# A minibinder for urease subunit gamma

A tyrosine, flanked in sequence by an asparagine and a proline, marks the site addressed here on urease subunit gamma from Blochmanniella pennsylvanica. The binder is a helical minibinder of 94 residues.

Target sequence: MKLLPREKDKLLLFTAALLAEKRRNRGLKLNYPEAIALISAVILEGAREGKSVAELMDVGKNVLTRDDVMIGVPEMITNVQVEATFSDGTKLVTVHDPII

Starting binder: GKSLVEILREYFKKFDKKTLEVFFALFFGDGDAEKVLASLSPEERERVFKDLRDFLREVGSADKVVQLHFLLYDAYVDEGKTPEELVEIIRKLQ

Co-folded model of the target and the binder:
Amino acid sequence: MKLLPREKDKLLLFTAALLAEKRRNRGLKLNYPEAIALISAVILEGAREGKSVAELMDVGKNVLTRDDVMIGVPEMITNVQVEATFSDGTKLVTVHDPII
Amino acid sequence: GKSLVEILREYFKKFDKKTLEVFFALFFGDGDAEKVLASLSPEERERVFKDLRDFLREVGSADKVVQLHFLLYDAYVDEGKTPEELVEIIRKLQ
């Protein structure tokens, strides 16, 4: 099976998010790329479920708390940007300050 | 646009030692992030996070962040390279 580059990128992202979720469920603090991957995967799944960009910007802010991540990670994340496919086209979703 | 390797070379040669230590502590989680952050004055912390945010803005979307993580993973985690060794390796990447 051959995948398009965009399909490979999304597969990698979802795989990283699954591992991050397992680490979180074990009580481990997430590092920066793990936090980014998990937030992004939730946004991508929400888009497939039919949520709007506006809804996903709110959903993205409720994925992780400060207790879920390593000290300093919230300060490194000013935004999370992910290109998601909606019923009416592909759109960029940007979630600002996703971890308060 | 610029490749991840080009972005890494551009920024990592400008990062001081403390910025690199914070980057690797938070990107890989193998160091004691609390100790690294505690070693910074308030002014150093502000500069370090500004520099890291500027770098990550250039890296861009979540896809690129995950790709960057894997690009560095083998050298940092599996081979145990120091941040300084990684800067040298990045300088030689194509």
């Amino acid at each position: 099976m051959k995948l398009l580059p965009r399909e490979k990128d999304k597969l990698l992202l979802f795989t990283a998010a699954l591992l991050a979720e397992k680490r979180r469920n074990r009580g481990l603090k997430l590092n920066y790329p793990e936090a980014i991957a998990l937030i992004s995967a939730v946004i991508l799944e929400g888009a497939r479920e039919g949520k709007s960009v506006a809804e996903l910007m709110d959903v993205g802010k409720n994925v992780l708390t400060r207790d879920d991540v390593m000290i300093g990670v919230p300060e490194m994340i000013t935004n999370v940007q992910v290109e998601a496919t909606f019923s009416d086209g592909t759109k960029l979703v940007t979630v600002h300050d996703p971890i308060i | 646009g610029k490749s991840l390797v080009e972005i890494l070379r551009e920024y990592f040669k400008k990062f001081d030692k403390k910025t690199l230590e914070v980057f690797f502590a938070l990107f890989f989680g193998d160091g004691d992030a609390e100790k690294v952050l505690a070693s910074l004055s308030p002014e150093e912390r502000e500069r370090v996070f500004k520099d890291l945010r500027d770098f990550l803005r250039e890296v861009g979307s979540a896809d690129k962040v995950v790709q960057l993580h894997f690009l560095l993973y083998d050298a940092y985690v599996d081979e145990g390279k120091t941040p300084e060794e990684l800067v040298e390796i990045i300088r030689k990447l194509q």

All structures and binding outcomes here are computed, and none is measured. Each trial applies script-chosen mutations to the incumbent, the best binder so far.

## The surface around target Tyr32 and Met76

Trial 1 is F49H+F70Y. Binder Phe49, in helix 4, lies against target Gly72, Glu75 and Met76, while binder Phe70, in helix 5, meets target Leu12. Given these mutations, the binder is predicted to bind no differently, and the incumbent stays. The new histidine touches only target Met76, and the tyrosine keeps Leu12. Both replacement rings seem tolerable in this setting.

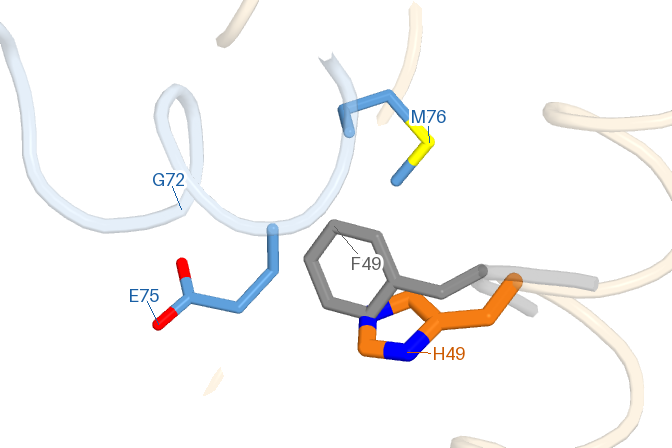
F49H beside target Gly72, Glu75 and Met76, with the old side chain gray, the new one orange and target residues blue. These views use one predicted model apiece and draw its polar contacts as dashes; the text counts only contacts that most of the models share.

Trial 2 is A62G+V65I, both in helix 5. Binder Ala62 shares a backbone hydrogen bond with target Gln81, and binder Val65 contacts target Tyr32, Pro33 and Ile36. Predicted affinity is neither gained nor lost, so neither mutation is kept. These contacts persist, though binder Asp63 loses its salt bridge to target Lys10. A backbone bond needs no side chain, and isoleucine probably resembles valine closely enough.

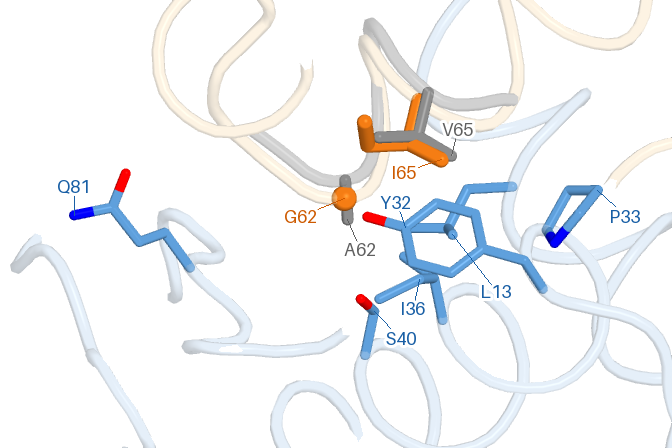
A62G+V65I near target Tyr32, Pro33, Ile36 and Gln81.

Trial 3 is L26F+V65L. Binder Leu26, in helix 2, bonds backbone to backbone with target Tyr32 and touches Met70, Gly72 and Met76; binder Val65 meets target Tyr32, Pro33 and Ile36. If these changes are made, binding is predicted to be worse, and the incumbent stands. The phenylalanine trades target Met70 for Val73, and the new leucine loses target Pro33. Both remain hydrophobic, which suggests a problem of shape.

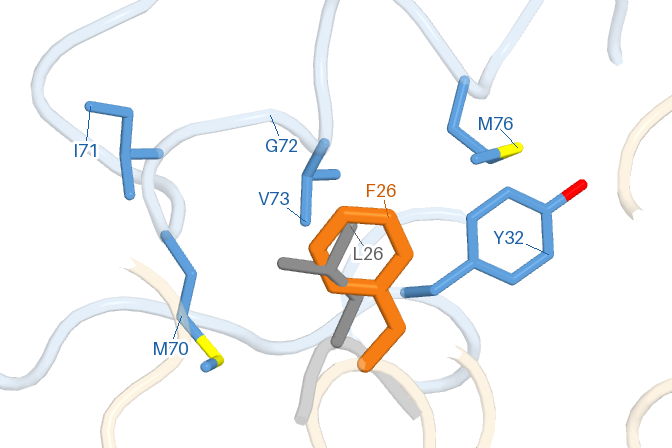
L26F among target Tyr32, Met70, Gly72, Val73 and Met76.

Trial 4 is L56M+H69Y. Binder Leu56, in helix 4, rests on target Tyr32, and binder His69, in helix 5, on target Pro33. With this pair the binder is expected to bind better, and it becomes the incumbent. The methionine keeps target Tyr32 and reaches Met76, which binder Phe23 now touches too, while the tyrosine stays on target Pro33. A flexible chain and a larger ring may fill the interface better, but their contributions cannot be separated.

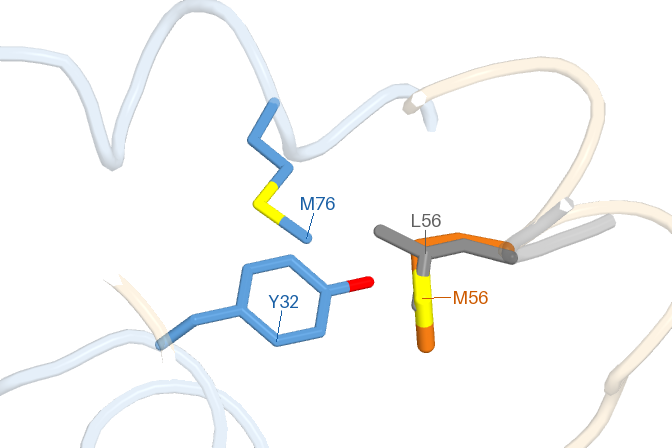
L56M beside target Tyr32 and Met76.

Trial 5 is F27N+F28Q, in helix 2. Binder Phe27 covers target Tyr32, Pro33 and Met76, with its backbone bonded to Asn31, which binder Phe28 only grazes. Modelled affinity is lost, and the pair is dropped. Both new residues bond to target Asn31 through their backbones, but the asparagine leaves target Tyr32 and Met76. The added bond probably cannot replace the aromatic packing.

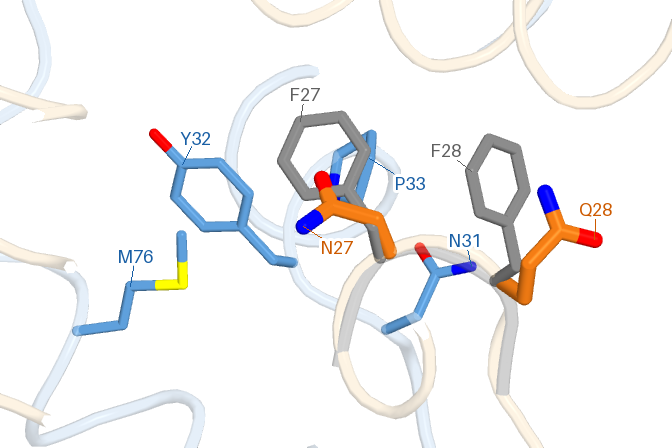
F27N+F28Q by target Asn31, Tyr32, Pro33 and Met76.

## Target Ile36, Ser40 and the flanks of the site

Trial 6 is A62P+Q67R, in helix 5. Binder Ala62 bonds to the backbone of target Gln81, and binder Gln67 hydrogen-bonds to target Asp9. The mutant is expected to bind equally well and is not adopted. Proline, lacking an amide hydrogen, exchanges the backbone bond for contact with target Ile36, Ser40 and Gln81, and arginine forms a salt bridge with Asp9. Binder Phe23, Phe27 and Met56 lose target Met76, perhaps offsetting those gains.

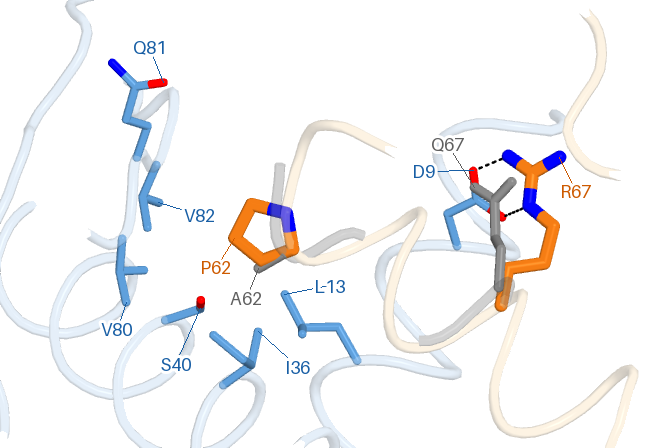
A62P+Q67R with target Asp9, Ile36, Ser40 and Gln81.

Trial 7 is A33P+A62P. Binder Ala33, in helix 3, brushes target Met70 and Ile71, and binder Ala62 has its bond to target Gln81. Given both prolines, the binder is predicted to bind better, and both are carried forward. Binder Pro33 remains peripheral, binder Pro62 settles on target Ile36 and Ser40, and binder Arg45 gains a salt bridge to target Glu75. New packing or a stiffer backbone could be responsible, though neither proline is tested alone.

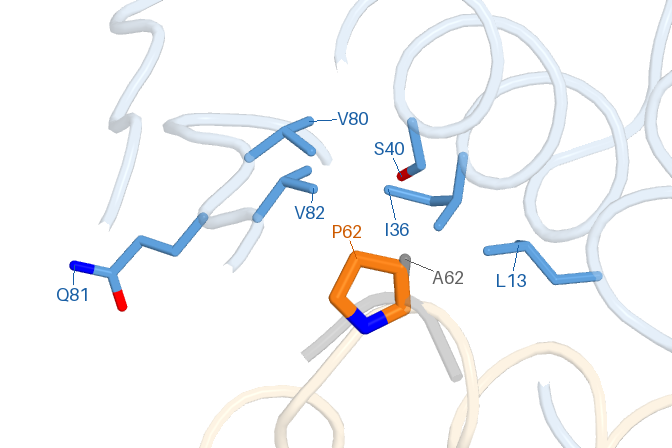
A62P near target Ile36, Ser40 and Gln81.

Trial 8 is P62A+Y69F. Binder Pro62 touches target Ile36 and Ser40; binder Tyr69 lies on target Pro33 and, in this incumbent, hydrogen-bonds to Asn31. Predicted affinity is lost, so the incumbent stays. Alanine recovers the bond to target Gln81 but gives up the proline's packing, and phenylalanine has no hydroxyl for target Asn31. Either loss could matter.

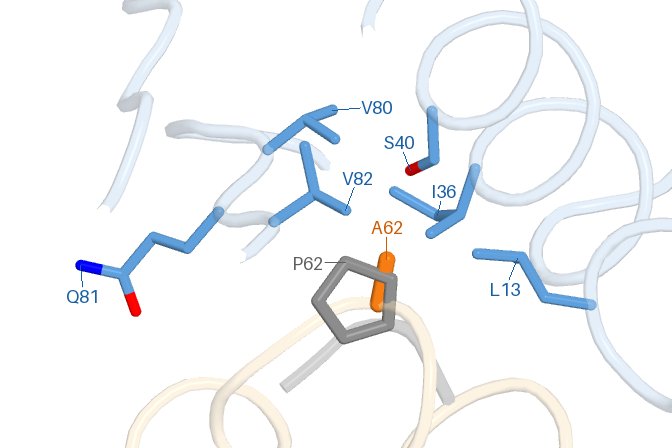
P62A near target Ile36, Ser40 and Gln81.

Trial 9 is L37E+F70R. Binder Leu37, in helix 3, contacts target Ile71, and binder Phe70 covers target Leu12 and Ala16. If these mutations are made, binding is predicted to be far worse, and both are discarded. Glutamate still meets target Ile71, while arginine finds no lasting partner. Charged groups are costly to strip of water, so they probably suit these nonpolar patches poorly.

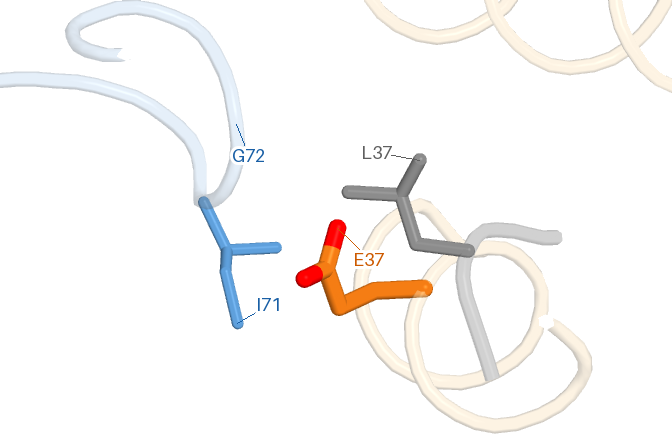
L37E beside target Ile71 and Gly72.

Trial 10 is P62A+Y69H. Binder Pro62 sits on target Ile36 and Ser40, and binder Tyr69 engages target Asn31 and Pro33. With the starting residues restored, the binder is expected to bind worse, and the incumbent remains. Alanine again bonds to target Gln81, and histidine keeps target Pro33 without bonding to Asn31. The likely causes are those of trial 8.

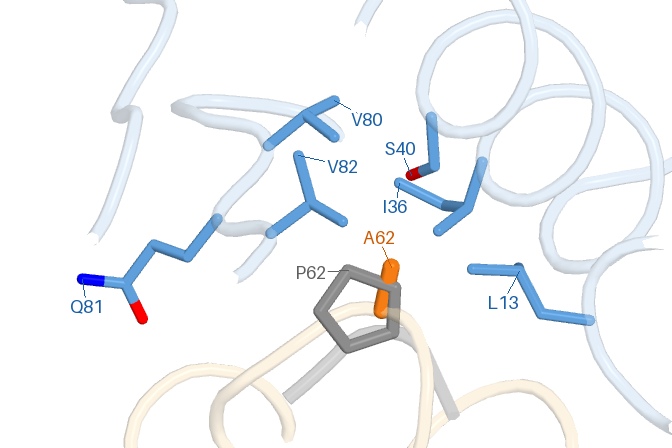
P62A with target Leu13, Ile36, Ser40 and Gln81.

## Target Asn31, Tyr32 and Pro33

Trial 11 is F27L+V65H. Binder Phe27 and Val65 both contact target Tyr32 and Pro33, and the valine also reaches Ile36. Much computed affinity is lost, and the pair is rejected. Leucine loses target Tyr32; histidine hydrogen-bonds to it but leaves target Pro33 and Ile36. A polar bond seems a poor exchange for close hydrophobic cover.

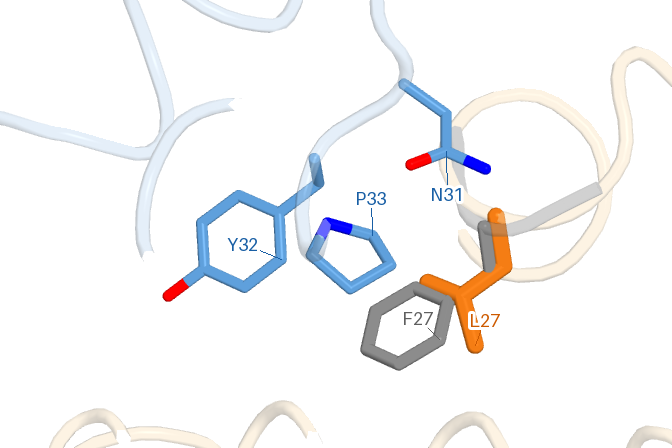
F27L against target Asn31, Tyr32 and Pro33.

Trial 12 is F27V+F49H. Binder Phe27 lies over target Tyr32 and Pro33, and binder Phe49 over target Gly72, Glu75 and Met76. The mutant is expected to bind far worse and is set aside. Valine misses target Tyr32, histidine makes no stable contact, and the salt bridge to target Glu75 disappears. Since F49H is tolerated in trial 1, suspicion falls on F27V, although the background differs and the histidine now loses more.

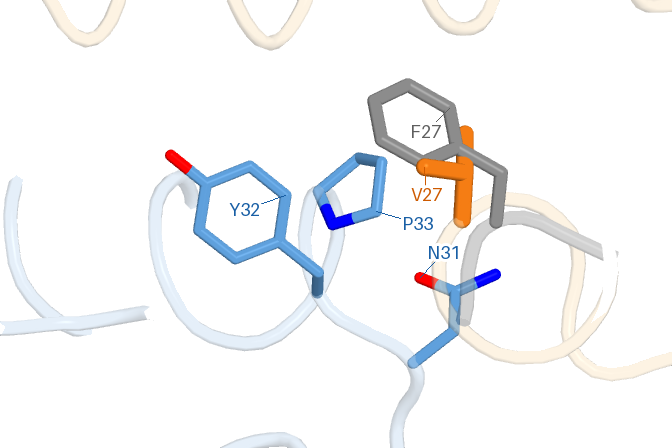
F27V against target Asn31, Tyr32 and Pro33.

Trial 13 is F27Q+L52T. Binder Phe27 engages target Asn31, Tyr32 and Pro33, while binder Leu52, in helix 4, touches target Met76. Given this pair, the binder is predicted to bind far worse, leaving the incumbent in place. Glutamine retains only target Pro33, losing even the backbone bond to Asn31. Threonine still meets target Met76, but binder Phe49 no longer does. A new salt bridge from binder Asp30 to target Arg23 apparently cannot repay the lost packing.

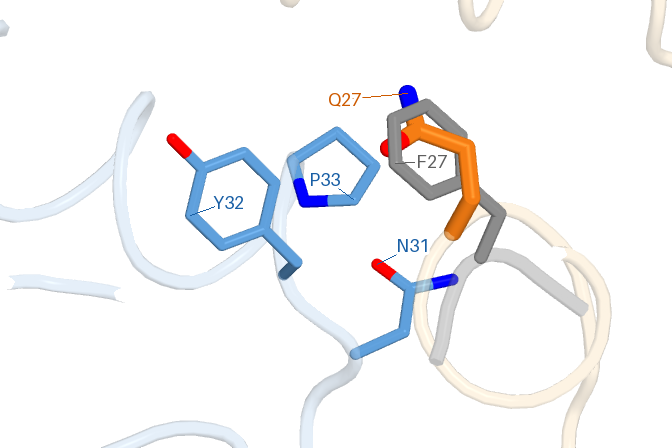
F27Q against target Asn31, Tyr32 and Pro33.

Trial 14 is L26P+F70Y. Binder Leu26 bonds to the backbone of target Tyr32 and touches Gly72 and Met76; binder Phe70 covers target Leu12 and Ala16. Predicted affinity falls sharply, and neither mutation is kept. Proline merely skims target Asn31, and tyrosine keeps Leu12 but not Ala16. With F70Y tolerated in trial 1, the likelier cause is proline distorting helix 2 and disrupting its backbone bond.

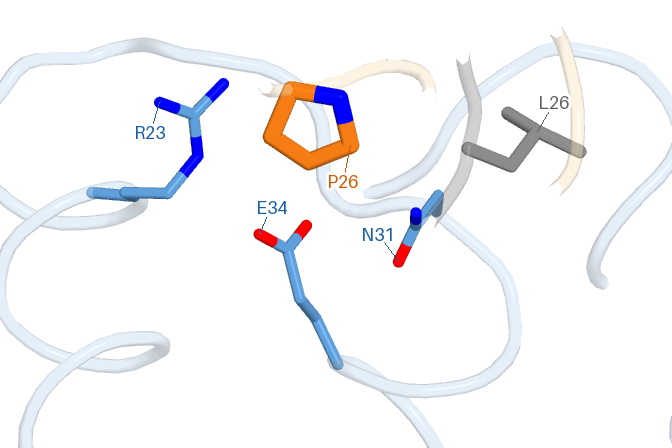
L26P near target Arg23, Asn31 and Glu34, with the old binder superimposed on the new pose.

## The target stretch from Ile71 to Gln81

Trial 15 is P62A+L71F. Binder Pro62 contacts target Ile36 and Ser40, whereas binder Leu71, also in helix 5, has no consistent target partner. If both are changed, binding is predicted to be worse, and the incumbent holds. Alanine regains the bond to target Gln81, and phenylalanine stays off the target. This points toward the proline's value, though L71F could disturb the binder's own fold.

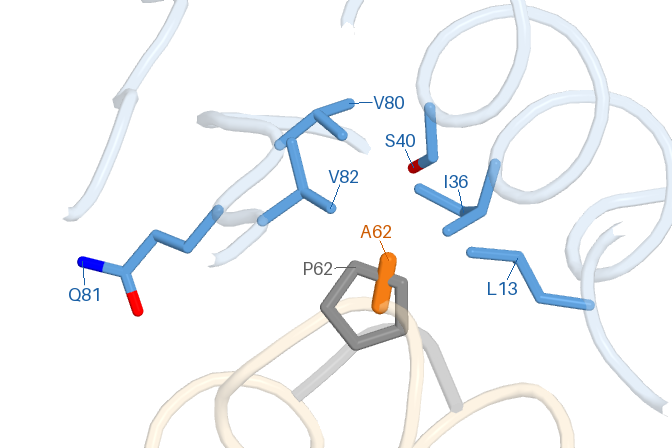
P62A beside target Ile36, Ser40, Val80 and Gln81.

Trial 16 is F49N+R53E, in helix 4. Binder Phe49 spans target Gly72, Glu75 and Met76; binder Arg53 hydrogen-bonds to the backbone of target Glu75 and leans on Met76. With these mutations the binder is expected to bind far worse, so they are dropped. Asparagine loses steady contact, glutamate only grazes target Met76 and Thr78, and binder Arg45 loses its salt bridge. Lost packing and repulsion from target Glu75 are both plausible causes.

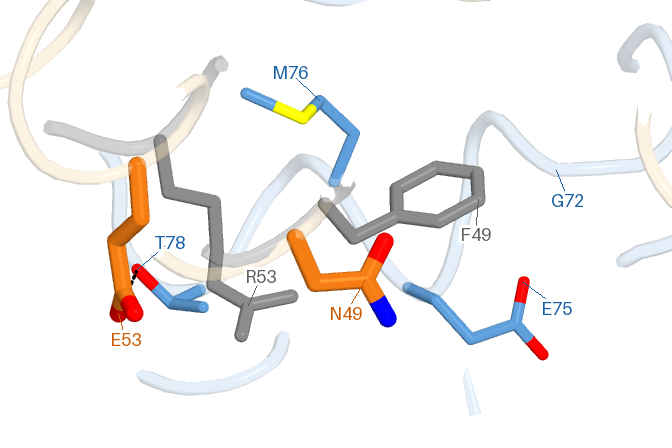
F49N+R53E by target Gly72, Glu75, Met76 and Thr78.

Trial 17 is L26A+E34K. The side chain of binder Leu26 meets target Gly72 and Met76, and binder Glu34, in helix 3, touches target Ile71. Modelled affinity is lost, and the incumbent stays. Alanine preserves the backbone bond to target Tyr32 and contact with Met76 but misses Gly72, while lysine hardly reaches Ile71. Thinner packing along this target loop may explain the decline.

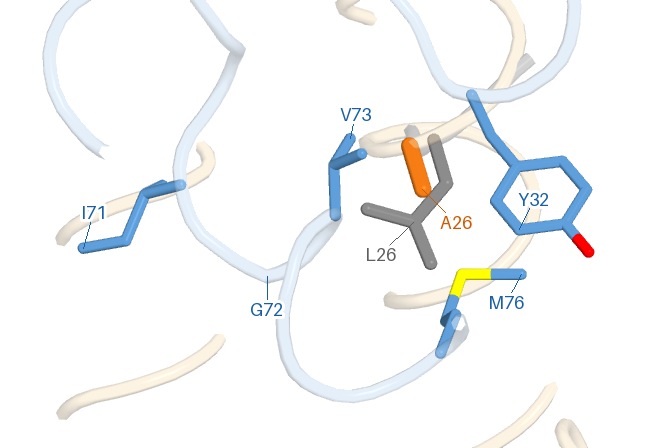
L26A among target Tyr32, Ile71, Gly72 and Met76.

Trial 18 is L26A+R53A. Binder Leu26 engages target Tyr32, Gly72 and Met76, and binder Arg53 engages target Glu75 and Met76. If both are shortened, the binder is predicted to bind far worse, and the pair is not kept. Binder Ala26 behaves as before, and binder Ala53 has no lasting contact. The steeper fall than in trial 17 suggests that R53A costs more than E34K.

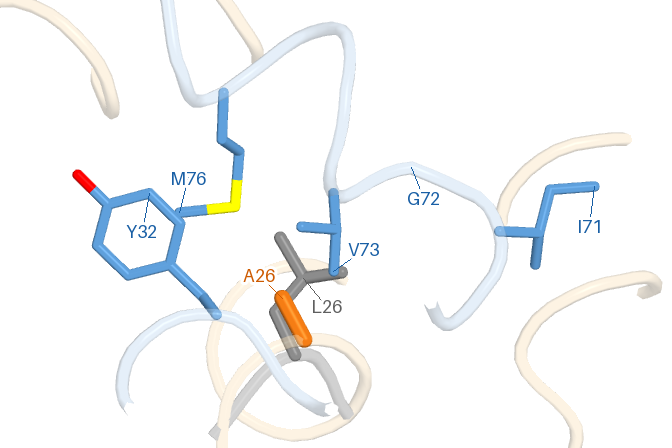
L26A with target Tyr32, Gly72, Val73 and Met76.

## The whole interface

The best design is the incumbent from trial 7, carrying A33P+L56M+A62P+H69Y. It is predicted to bind better than the starting binder, and its interface is modelled with confidence.

Final binder: GKSLVEILREYFKKFDKKTLEVFFALFFGDGDPEKVLASLSPEERERVFKDLRDFMREVGSPDKVVQLYFLLYDAYVDEGKTPEELVEIIRKLQ

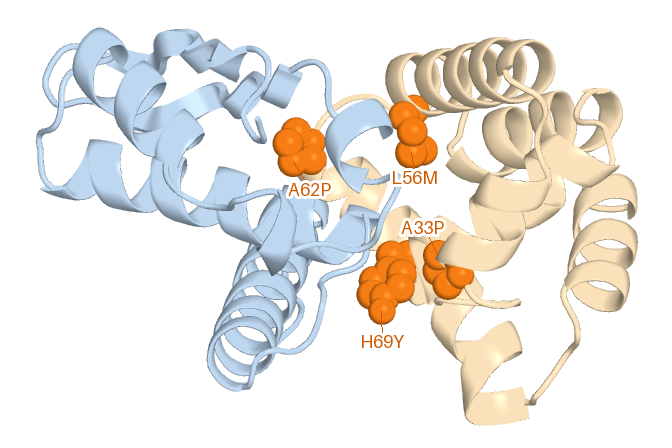
The final complex, with the target pale blue, the binder pale orange and the side chains of A33P+L56M+A62P+H69Y as orange spheres.

The predictions favor close hydrophobic cover of target Tyr32, Pro33 and Met76, supported by well-placed polar bonds. Because mutations come in pairs, each preference is an inference.

In binder helix 2, they favor leucine at 26, with its backbone bonded to target Tyr32, and an aromatic ring at 27. In helix 4, they favor a ring at 49, nonpolar chains at 52 and 56, and arginines at 45 and 53 facing target Glu75. In helix 5, they favor proline at 62 against target Ile36 and Ser40, valine or isoleucine at 65, tyrosine at 69 to reach target Asn31, and an aromatic at 70 over target Leu12. In helix 3, leucine at 37 suits target Ile71, while the role of binder Pro33 remains uncertain.

The predictions disfavor proline at binder position 26, smaller or polar replacements at 27, charges at 37 and 70 together, and removal of binder Arg53. An extra hydrogen bond or salt bridge does not appear to compensate for lost packing on target Tyr32 and Pro33.